# Designing a minibinder against lipoprotein LpqN

An isoleucine on one strand of LpqN, a lipoprotein from Micromonosporaceae, sits at the heart of this site, offering a binder both backbone hydrogen bonds and a hydrophobic side chain. All structures and effects described here are predicted, and no binding measurements lie behind them.

Target sequence: MPRWTRLIAAFALAVVALTACTSEDPPADPGAGPSSSGEVDPEGRLIVDFRMPGDFGSTSAVPLPMIISESYRTPDIIALKDVQSVEAIMVVSYALPQDFTGATDAELLAKISEYNNAAGVTPKGDPILAIANRHRGFVQSVEKAENGKTTTFEATYLFFGPNLVQVICQWDKLPAELGSACQTVLRSLKIK

Starting binder sequence: MSSEERIRRASERLIDALARQLERNGPGPQGGVRVFVDFDDPEATSETPEVLADRVEAAIRRR

Backbone model:
């Protein structure tokens, strides 16, 4: 019985491969065309790909209180279509001023604590080990109370030497929808 | 062996690795693990379930 319902979801996403086919002219493919130089980042910030969850789309109109004040590539911000609220997922690639190659977990957790303090958020628990696809990091639930409302964040941090990939899932009223979408994003992360 | 059976075995290896992690490190930050892996999503991975399970186990154990 424990059918892998992921097969059905993965098949539905594979049918969305028509979308990939609409980018389909191989001459229009960035990997094959003259635009491949547009993906070179002079600061060496990592490229992060992920699967778009169902009913989500790109947006630029969502508050991002947990974005870190470091050098970053343009964030990928996705939200439920037709929902105007804090309910969103942010994927950001940073160049850090410090190289964390060989850093202990305690040092990384201390850095995450610094990011929490800077964002003014309150931990709902300790950070724990997170495995996103095949990438090792830490996840922590935090919250921020403002104007009688509480926003919850599930923050995942993947350190790659002087680089950081941050995935923030944030919600006020739609924890199930964001939780499910966040799992889709995290299990499909490809870091280049 | 069928595709479904290979995925099931890989998932069982993951559960076993997580159980061992908790036994070694306890329930604190180092003991708890959240895993976001899909052995059946070829777009997320180009690897067989066995190879992906190997990589996940190594990541759980750290360096």
């Amino acid at each position: 019985m424990p059918r892998w319902t992921r097969l059905i979801a993965a098949f539905a996403l594979a049918v969305v491969a028509l979308t990939a086919c609409t980018s389909e002219d191989p001459p229009a493919d960035p990997g094959a065309g003259p635009s491949s130089s547009g993906e070179v980042d002079p600061e060496g910030r990592l490229i992060v790909d992920f699967r778009m969850p169902g009913d989500f789309g790109s947006t630029s109109a969502v508050p991002l209180p947990m974005i870190i004040s470091e050098s970053y590539r343009t964030p990928d911000i996705i939200a439920l279509k037709d929902v105007q609220s804090v309910e969103a997922i942010m994927v950001v690639s940073y160049a850090l001023p410090q190289d964390f190659t060989g850093a202990t977990d305690a040092e990384l957790l201390a850095k995450i604590s610094e990011y929490n303090n800077a964002a003014g958020v309150t931990p709902k628990g300790d950070p724990i080990l997170a495995i996103a696809n095949r990438h090792r990091g830490f996840v922590q639930s935090v919250e921020k109370a403002e104007n009688g409302k509480t926003t919850t964040f599930e923050a995942t941090y993947l350190f790659f030497g002087p680089n950081l990939v941050q995935v923030i899932c944030q919600w006020d009223k739609l924890p199930a929808e964001l939780g499910s979408a966040c799992q889709t994003v995290l299990r499909s992360l490809k870091i280049k | 062996m069928s595709s479904e059976e290979r995925i099931r075995r890989a998932s069982e290896r993951l559960i076993d690795a997580l159980a061992r992690q908790l036994e070694r490190n306890g329930p604190g930050p180092q003991g708890g693990v959240r895993v976001f892996v899909d052995f059946d999503d070829p777009e997320a991975t180009s690897e067989t379930p066995e190879v992906l399970a190997d990589r996940v186990e190594a990541a759980i154990r750290r360096r």

That isoleucine is the target's I131. The starting binder lays a short strand alongside it, with R34 and F36 making backbone hydrogen bonds to the target's L129, I131 and N133. The binder's V35, V56 and I60 gather around the I131 side chain, while F36 reaches the target helix bearing Q183, L186 and R187. Salt bridges join binder R34 to target E154, binder D41 and E43 to target R51, and binder E47 to target R134.

Each design adds one or more replacements to the running best and is compared with it. Replacements are always in the binder, which has 63 residues. Higher numbers therefore belong to the target, and its low-numbered residues are identified as such.

## 1. A44V

A44V, in the binder's second helix, makes predicted binding much stronger. Alanine lies against S188 and forms a backbone hydrogen bond to N133, whereas valine has no consistent target partner. The binder resettles, bringing P29 and I60 onto L129 and A59 onto I131, while P29 leaves D126, R34 leaves I128 and V35 leaves I131. The benefit may come from this new seating, since the valine's own contacts cannot explain it. This design becomes the running best.

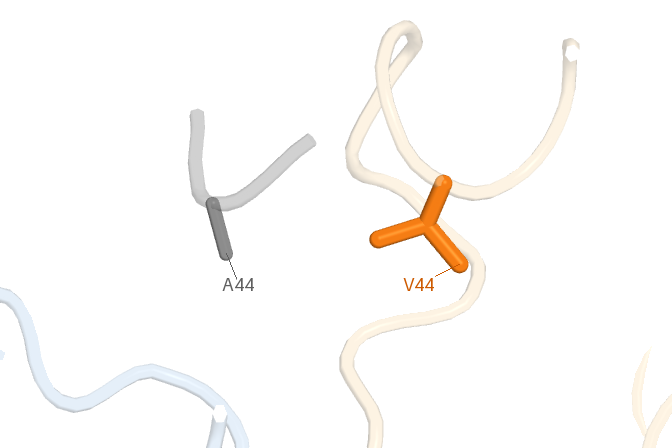
A44V is shown with the old binder laid onto the new pose, the old side chain gray and the new one orange; target residues, blue in the close-ups, are too distant to be drawn here. These views use one predicted model apiece and draw its polar contacts as dashes; the discussion ignores those that don't recur across predictions.

## 2. V37M

V37M is predicted to be very harmful. Valine sits in the loop just after the binder's strand and only grazes R187. With the longer, more flexible methionine, the binder can no longer be placed reliably on the target. So faint an original contact does not account for the size of the loss, and the replacement is dropped.

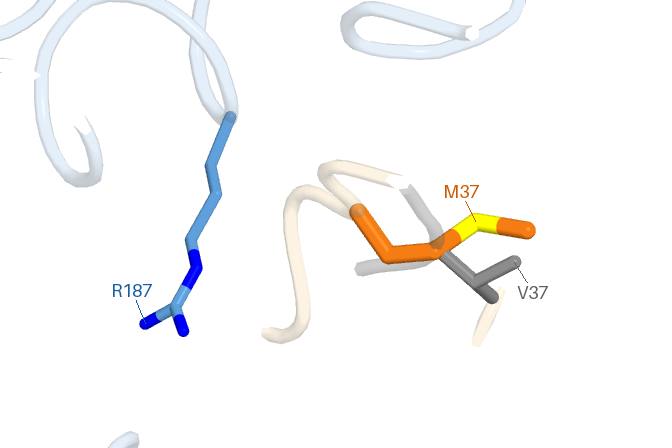
V37M is shown with the target's R187.

## 3. F36L

With F36L, the design ranks worse. Leucine preserves the strand's backbone hydrogen bonds to I131 and N133 and still meets L186 and R187, but exchanges A132 for Q183. As the binder moves, E23 reaches I128, Q30 reaches P127 and D38 reaches S188, while P29 loses L129. The cost may lie in that rearrangement more than in the missing aromatic ring. Phenylalanine stays in the running best.

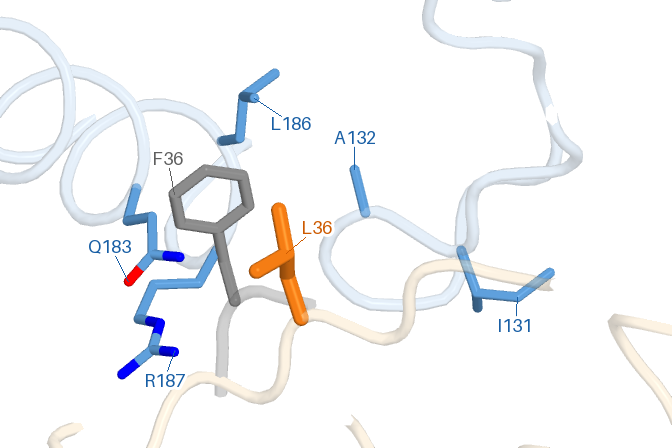
F36L is shown with the target's I131, A132, Q183, L186 and R187, the old binder laid onto the new pose.

## 4. A59I

A59I, in the third helix, is expected to enhance affinity. Alanine already touches I131 and makes a backbone hydrogen bond to R136. Isoleucine keeps both interactions and also rests against R134 and R136. Arginine has a hydrocarbon stem beneath its charged tip, so the larger side chain plausibly fills a nonpolar space between these stems and I131.

The accompanying movement returns V35 to I131, takes R55 off R134 and brings R62 against R136 despite their like charges. A59I joins A44V in the running best.

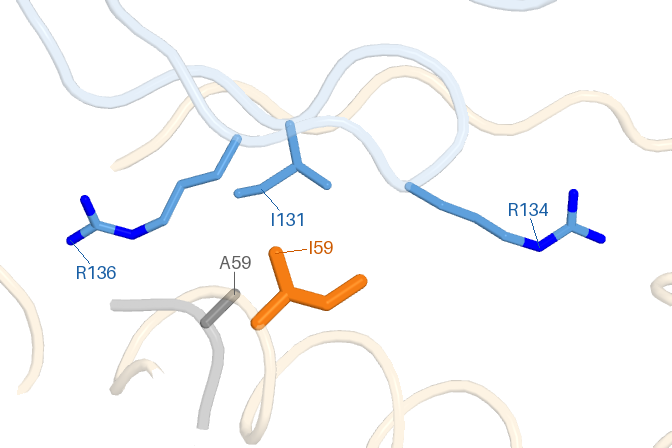
A59I is shown with the target's I131, R134 and R136.

## 5. F36L with I59 present

On this background, F36L is predicted to be harmless. Leucine again holds both backbone partners and lies against Q183, L186 and R187, giving up only A132. The binder adjusts its position, but this time P29 stays on L129. The ring appears dispensable here, which suggests that the cost in design 3 depends on its surroundings. With no gain, the running best is unchanged.

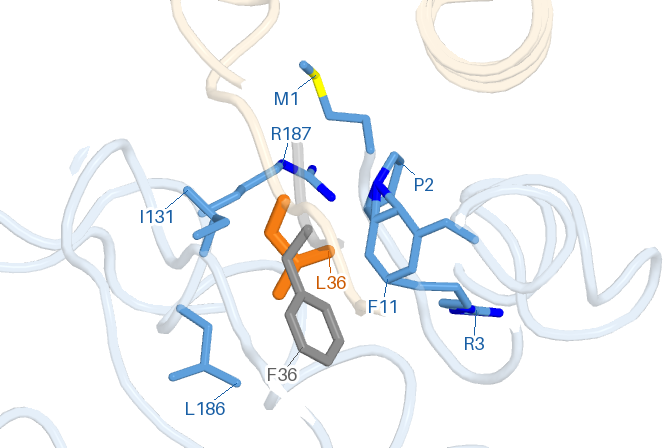
F36L is shown with target residues including I131, L186 and R187.

## 6. S11Q

S11Q ranks about level with the running best. Serine, in the first helix, brushes the target's L18 and T19, far along the sequence from the main site. The longer glutamine finds no lasting partner, and V35 slips off I131 as the binder moves. Neither difference seems to matter much, and the replacement is not kept.

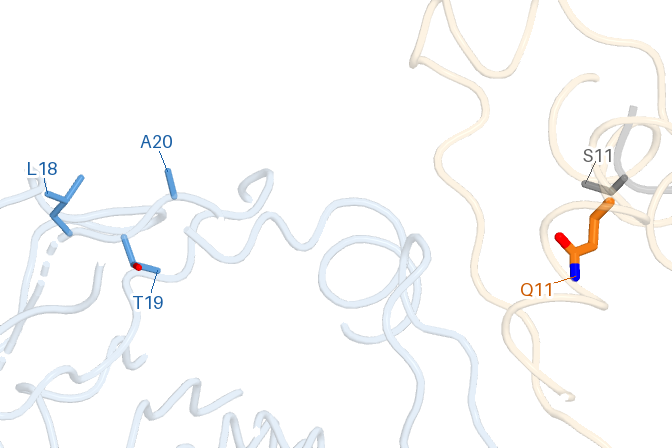
S11Q is shown with the target's L18, T19 and A20.

## 7. R24E

R24E is expected to reduce affinity sharply. Neither residue at this first-helix position has a persistent target contact, although the binder shifts and P29 loses L129. Reversing the charge may disturb the binder's own structure, particularly since a negative charge is less favorable near a helix's C-terminal end. The interface offers no direct explanation, and arginine is retained.

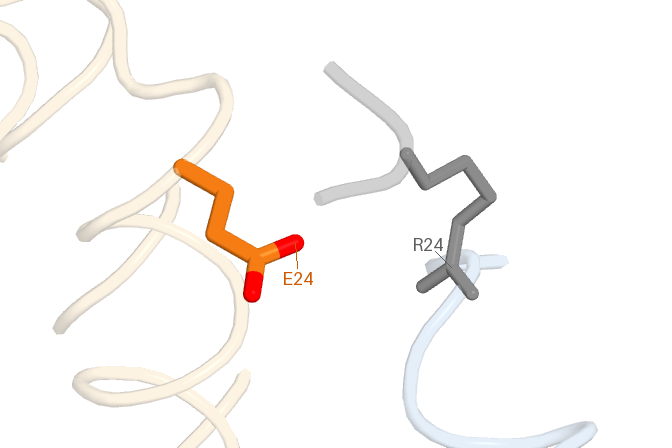
R24E is shown with the old binder laid onto the new pose and no target residue near enough to draw.

## 8. E4Q

E4Q leaves predicted binding essentially unchanged. The replacement removes a negative charge near the start of the first helix while preserving side-chain size. Neither residue engages the target consistently, and the binder repositions with no notable change in contacts. The running best keeps glutamate.

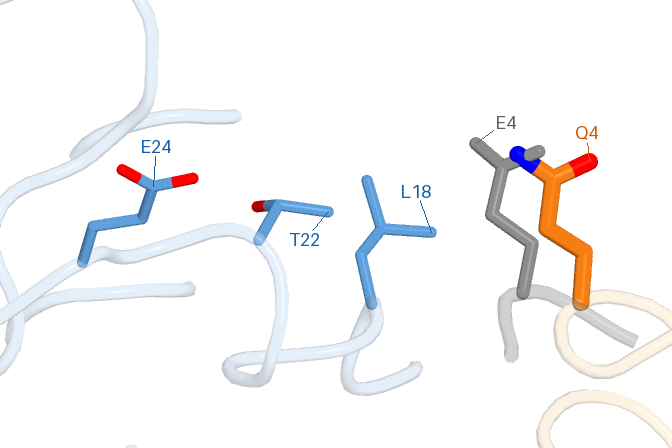
E4Q is shown with the target's L18, T22 and E24.

## 9. S11Q/Q30P/F36L

S11Q/Q30P/F36L scores above the running best. Position 11 trades light contact with the target's L18 and T19 for light contact with R187. Loop position 30 has no regular target partner as either glutamine or proline. L36 preserves the strand pairing and the contacts with Q183, L186 and R187, losing A132. In the adjusted pose, V37 and D38 both gain backbone hydrogen bonds to R187.

Proline could stiffen the loop leading into the strand, and the other two replacements are each neutral on this background. Q30P is never tested alone, however, so the gain belongs to the combination. All three are carried forward.

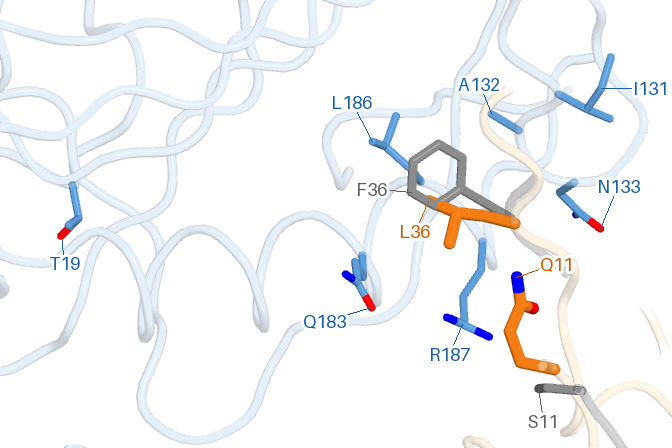
F36L and S11Q are shown with the target's T19, I131, A132, N133, Q183, L186 and R187.

## 10. G31N/V37M/R55I

G31N/V37M/R55I is predicted to be harmless overall. In the loop before the strand, glycine just reaches I128, and asparagine extends this faint contact to D126 and P127. M37 loses valine's backbone hydrogen bond to R187 and only skims R134 and R187. Position 55, in the third helix, stays disengaged from the target with either side chain. Opposing effects could cancel within this set, and none of it is adopted.

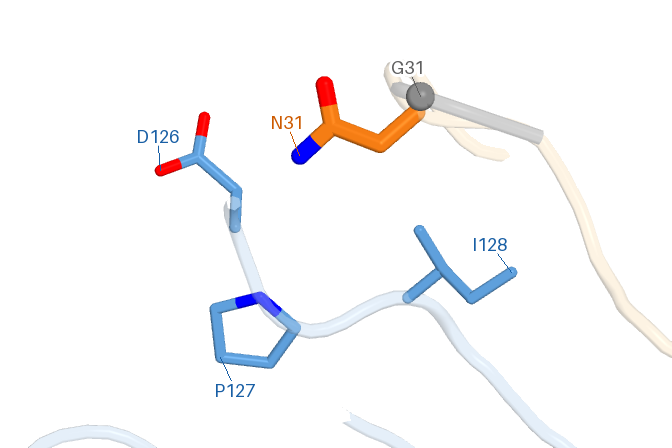
G31N is shown with the target's D126, P127 and I128.

## 11. V37M with Q11, P30, L36 and I59 present

V37M alone now scores about the same as the running best. The binder moves, and the backbone hydrogen bond to R187 gives way to a glancing contact, so that bond appears expendable. The contrast with design 2 suggests that the intervening replacements make the interface more tolerant of methionine. Valine remains, as nothing is gained.

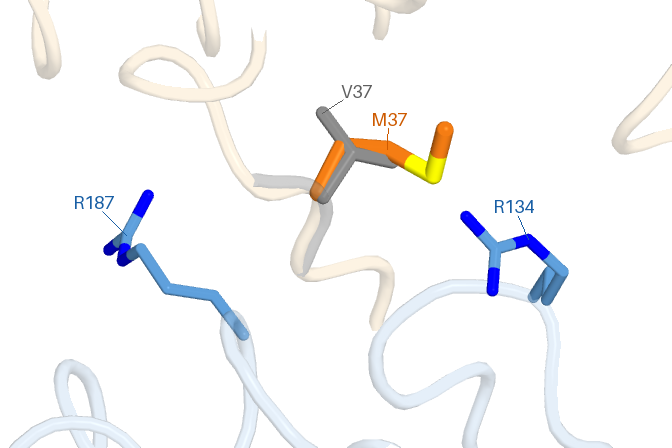
V37M is shown with the target's R134 and R187.

## 12. V51E

Predicted binding is much weaker with V51E. This third-helix position has no sustained target contact before or after, and although the binder's placement changes, the contacts do not explain the loss. One possibility is that valine helps hold the helix against the rest of the binder, a role poorly suited to charged glutamate. The replacement is rejected.

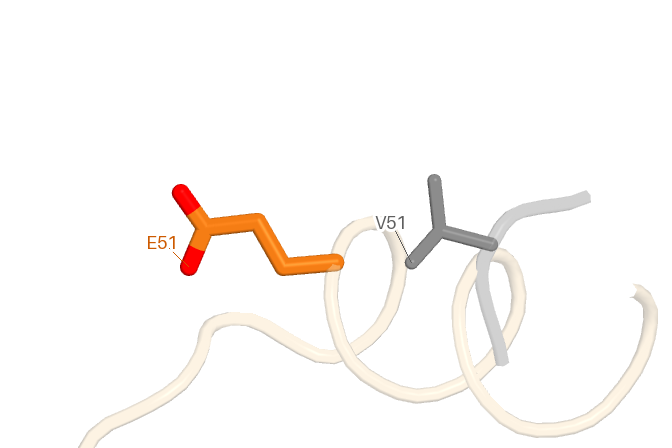
V51E is shown with the old binder laid onto the new pose and no target residue within drawing range.

## 13. G31A

G31A scores below the running best. Alanine grazes I128 just as glycine does, though the binder sits differently. The loop may need a backbone conformation that glycine adopts easily and alanine resists. Asparagine can often adopt such conformations too, which would fit its apparent tolerance in design 10. Glycine stays.

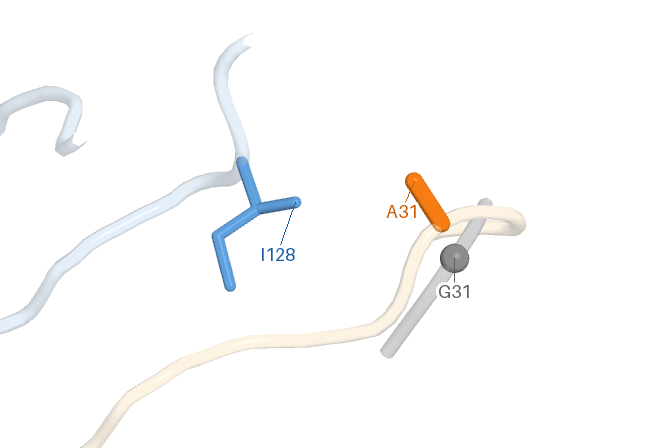
G31A is shown with the target's I128, the old binder laid onto the new pose.

## 14. G31I/V33M/I59Y

G31I/V33M/I59Y ranks far worse, and no dependable bound arrangement emerges. In the running best, G31 lightly meets I128, V33 rests on L129, and I59 fits against I131, R134 and R136. Branched isoleucine could strain the loop, methionine could fit L129 less well, and tyrosine could crowd the space around I131. Their effects cannot be separated, and all three are discarded.

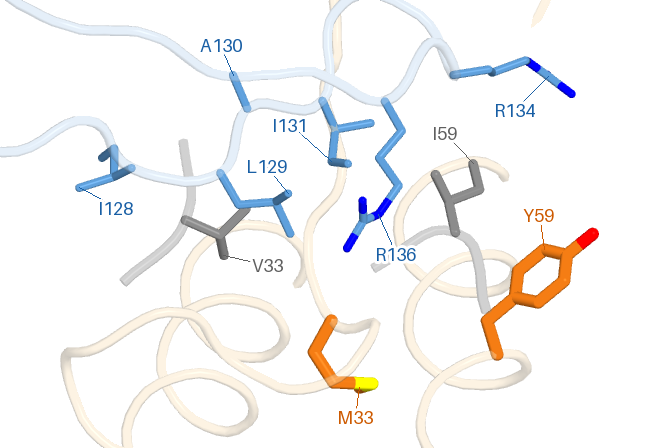
I59Y and V33M are shown with the target's I128, L129, A130, I131, R134 and R136, the variant laid onto the earlier design's pose.

## 15. F39V/E43V/V56I

F39V/E43V/V56I is expected to reduce affinity greatly, leaving the binder's position on the target uncertain. Beforehand, loop residue F39 and third-helix residue V56 have only marginal contacts, with R187 and I131 respectively, while E43 forms a salt bridge with R134. Valine cannot supply that charge pairing, but the other two replacements could also upset the binder's core. No single cause is established, and the running best stands.

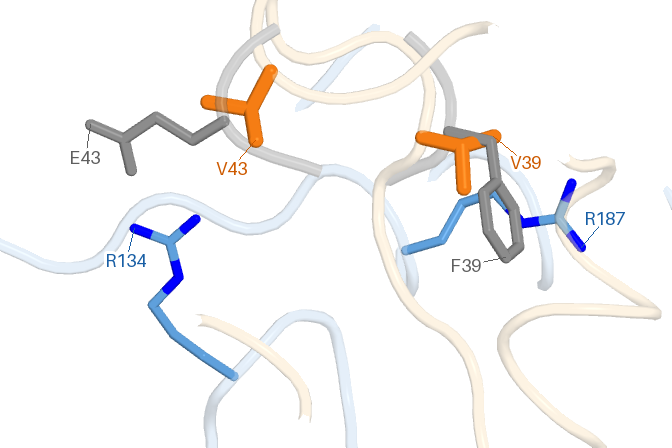
E43V and F39V are shown with the target's R134 and R187.

## 16. F39W

F39W is predicted to be harmless. Tryptophan, like phenylalanine, only brushes R187. This loop position seems to have room for a larger aromatic ring, but the added surface finds no new target partner. The replacement is not carried forward.

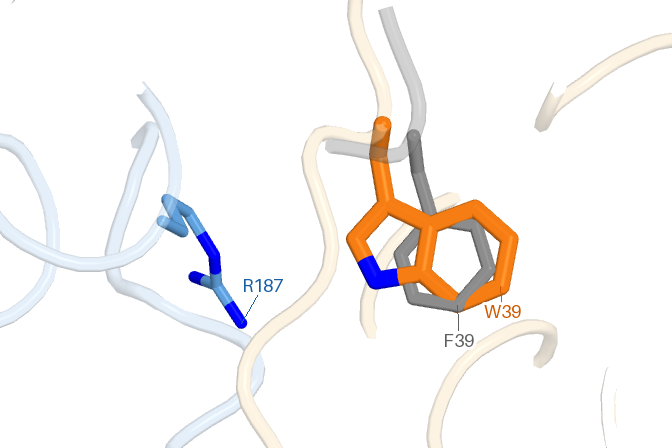
F39W is shown with the target's R187, the old binder laid onto the new pose.

## 17. V37P

With V37P, predicted binding is far weaker and no trustworthy complex is obtained. Valine makes a backbone hydrogen bond to R187, but methionine loses that bond without cost on the same background. A likelier explanation is that proline's ring restricts the backbone just where it leaves the paired strand. Valine is kept.

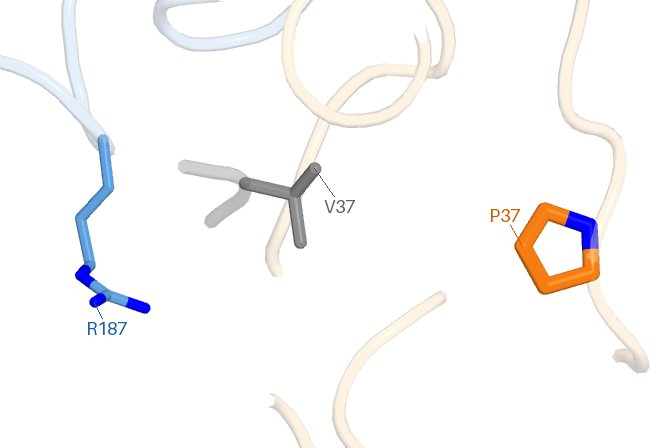
V37P is shown with the target's R187, the variant laid onto the earlier design's pose.

## 18. V44R/R55E/I60W

V44R/R55E/I60W ranks worse than the running best. Where V44 only grazes R134, arginine lies against it, bringing like charges together, and hydrogen-bonds to N133. Position 55, previously unengaged, now meets R134 and forms a salt bridge with it. W60 keeps isoleucine's contact with L129 and backbone hydrogen bond to R136, but loses I131.

The binder also moves, so that P29 gains P127, I128 and F138, while R34 loses V139, V35 loses I131 and L36 loses Q183. Poorer coverage of I131 and charge repulsion may outweigh the new contacts, though no replacement is isolated. The set is not adopted.

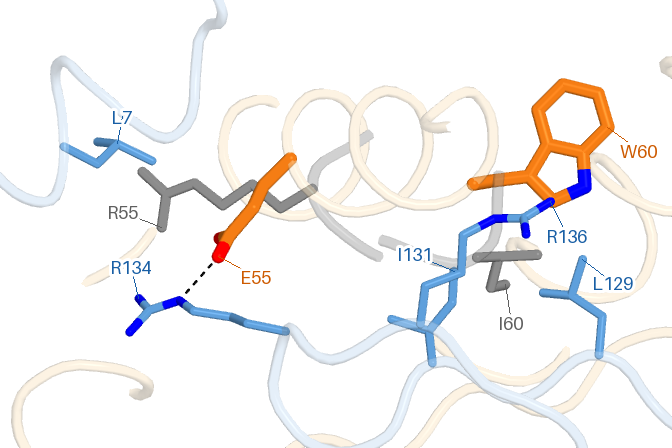
I60W and R55E are shown with target residues including L129, I131, R134 and R136, the old binder laid onto the new pose.

## The overall best design

Design 9 is the overall best, carrying S11Q/Q30P/F36L/A44V/A59I. It ranks far better than the starting binder, and its interface is predicted with confidence.

Final binder sequence: MSSEERIRRAQERLIDALARQLERNGPGPPGGVRVLVDFDDPEVTSETPEVLADRVEAIIRRR

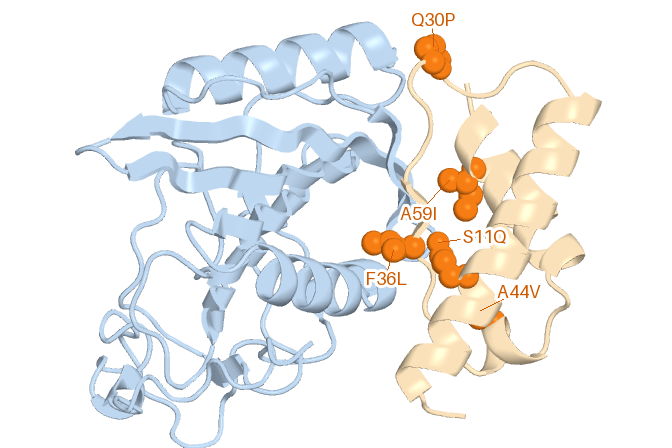
The whole final complex is shown with the target pale blue, the binder pale orange and the side chains that differ from the start as orange spheres.

## What the predictions favor

The predictions favor a short binder strand paired with the target's L129, I131 and N133 through the backbones of positions 34 and 36. R34 also meets V139 and pairs with E154. Position 36 suits a hydrophobic side chain against Q183, L186 and R187, with leucine or phenylalanine serving once I59 is present.

Around the strand, the favored design covers L129 with P29, V33 and I60, and I131 with V35, I59 and I60. Isoleucine at 59 gives the clearest gain traceable to a direct contact. Valine at 44 gives a larger one, apparently by changing how the binder sits. Acidic residues complement the flanking arginines, with D38 and D40 pairing with the target's R51 and E43 with R134, although no design tests these bridges individually.

The predictions argue against proline at 37, alanine in place of G31, and glutamate in place of the binder's R24 or V51, even though those last two positions have no lasting hold on the target. Large aromatics at 59 or 60 and removal of the charge at 43 deserve caution, but fare poorly only in combinations, being untested alone. Because F36L and V37M each change outcome with their background, any replacement is best judged in the sequence that will carry it.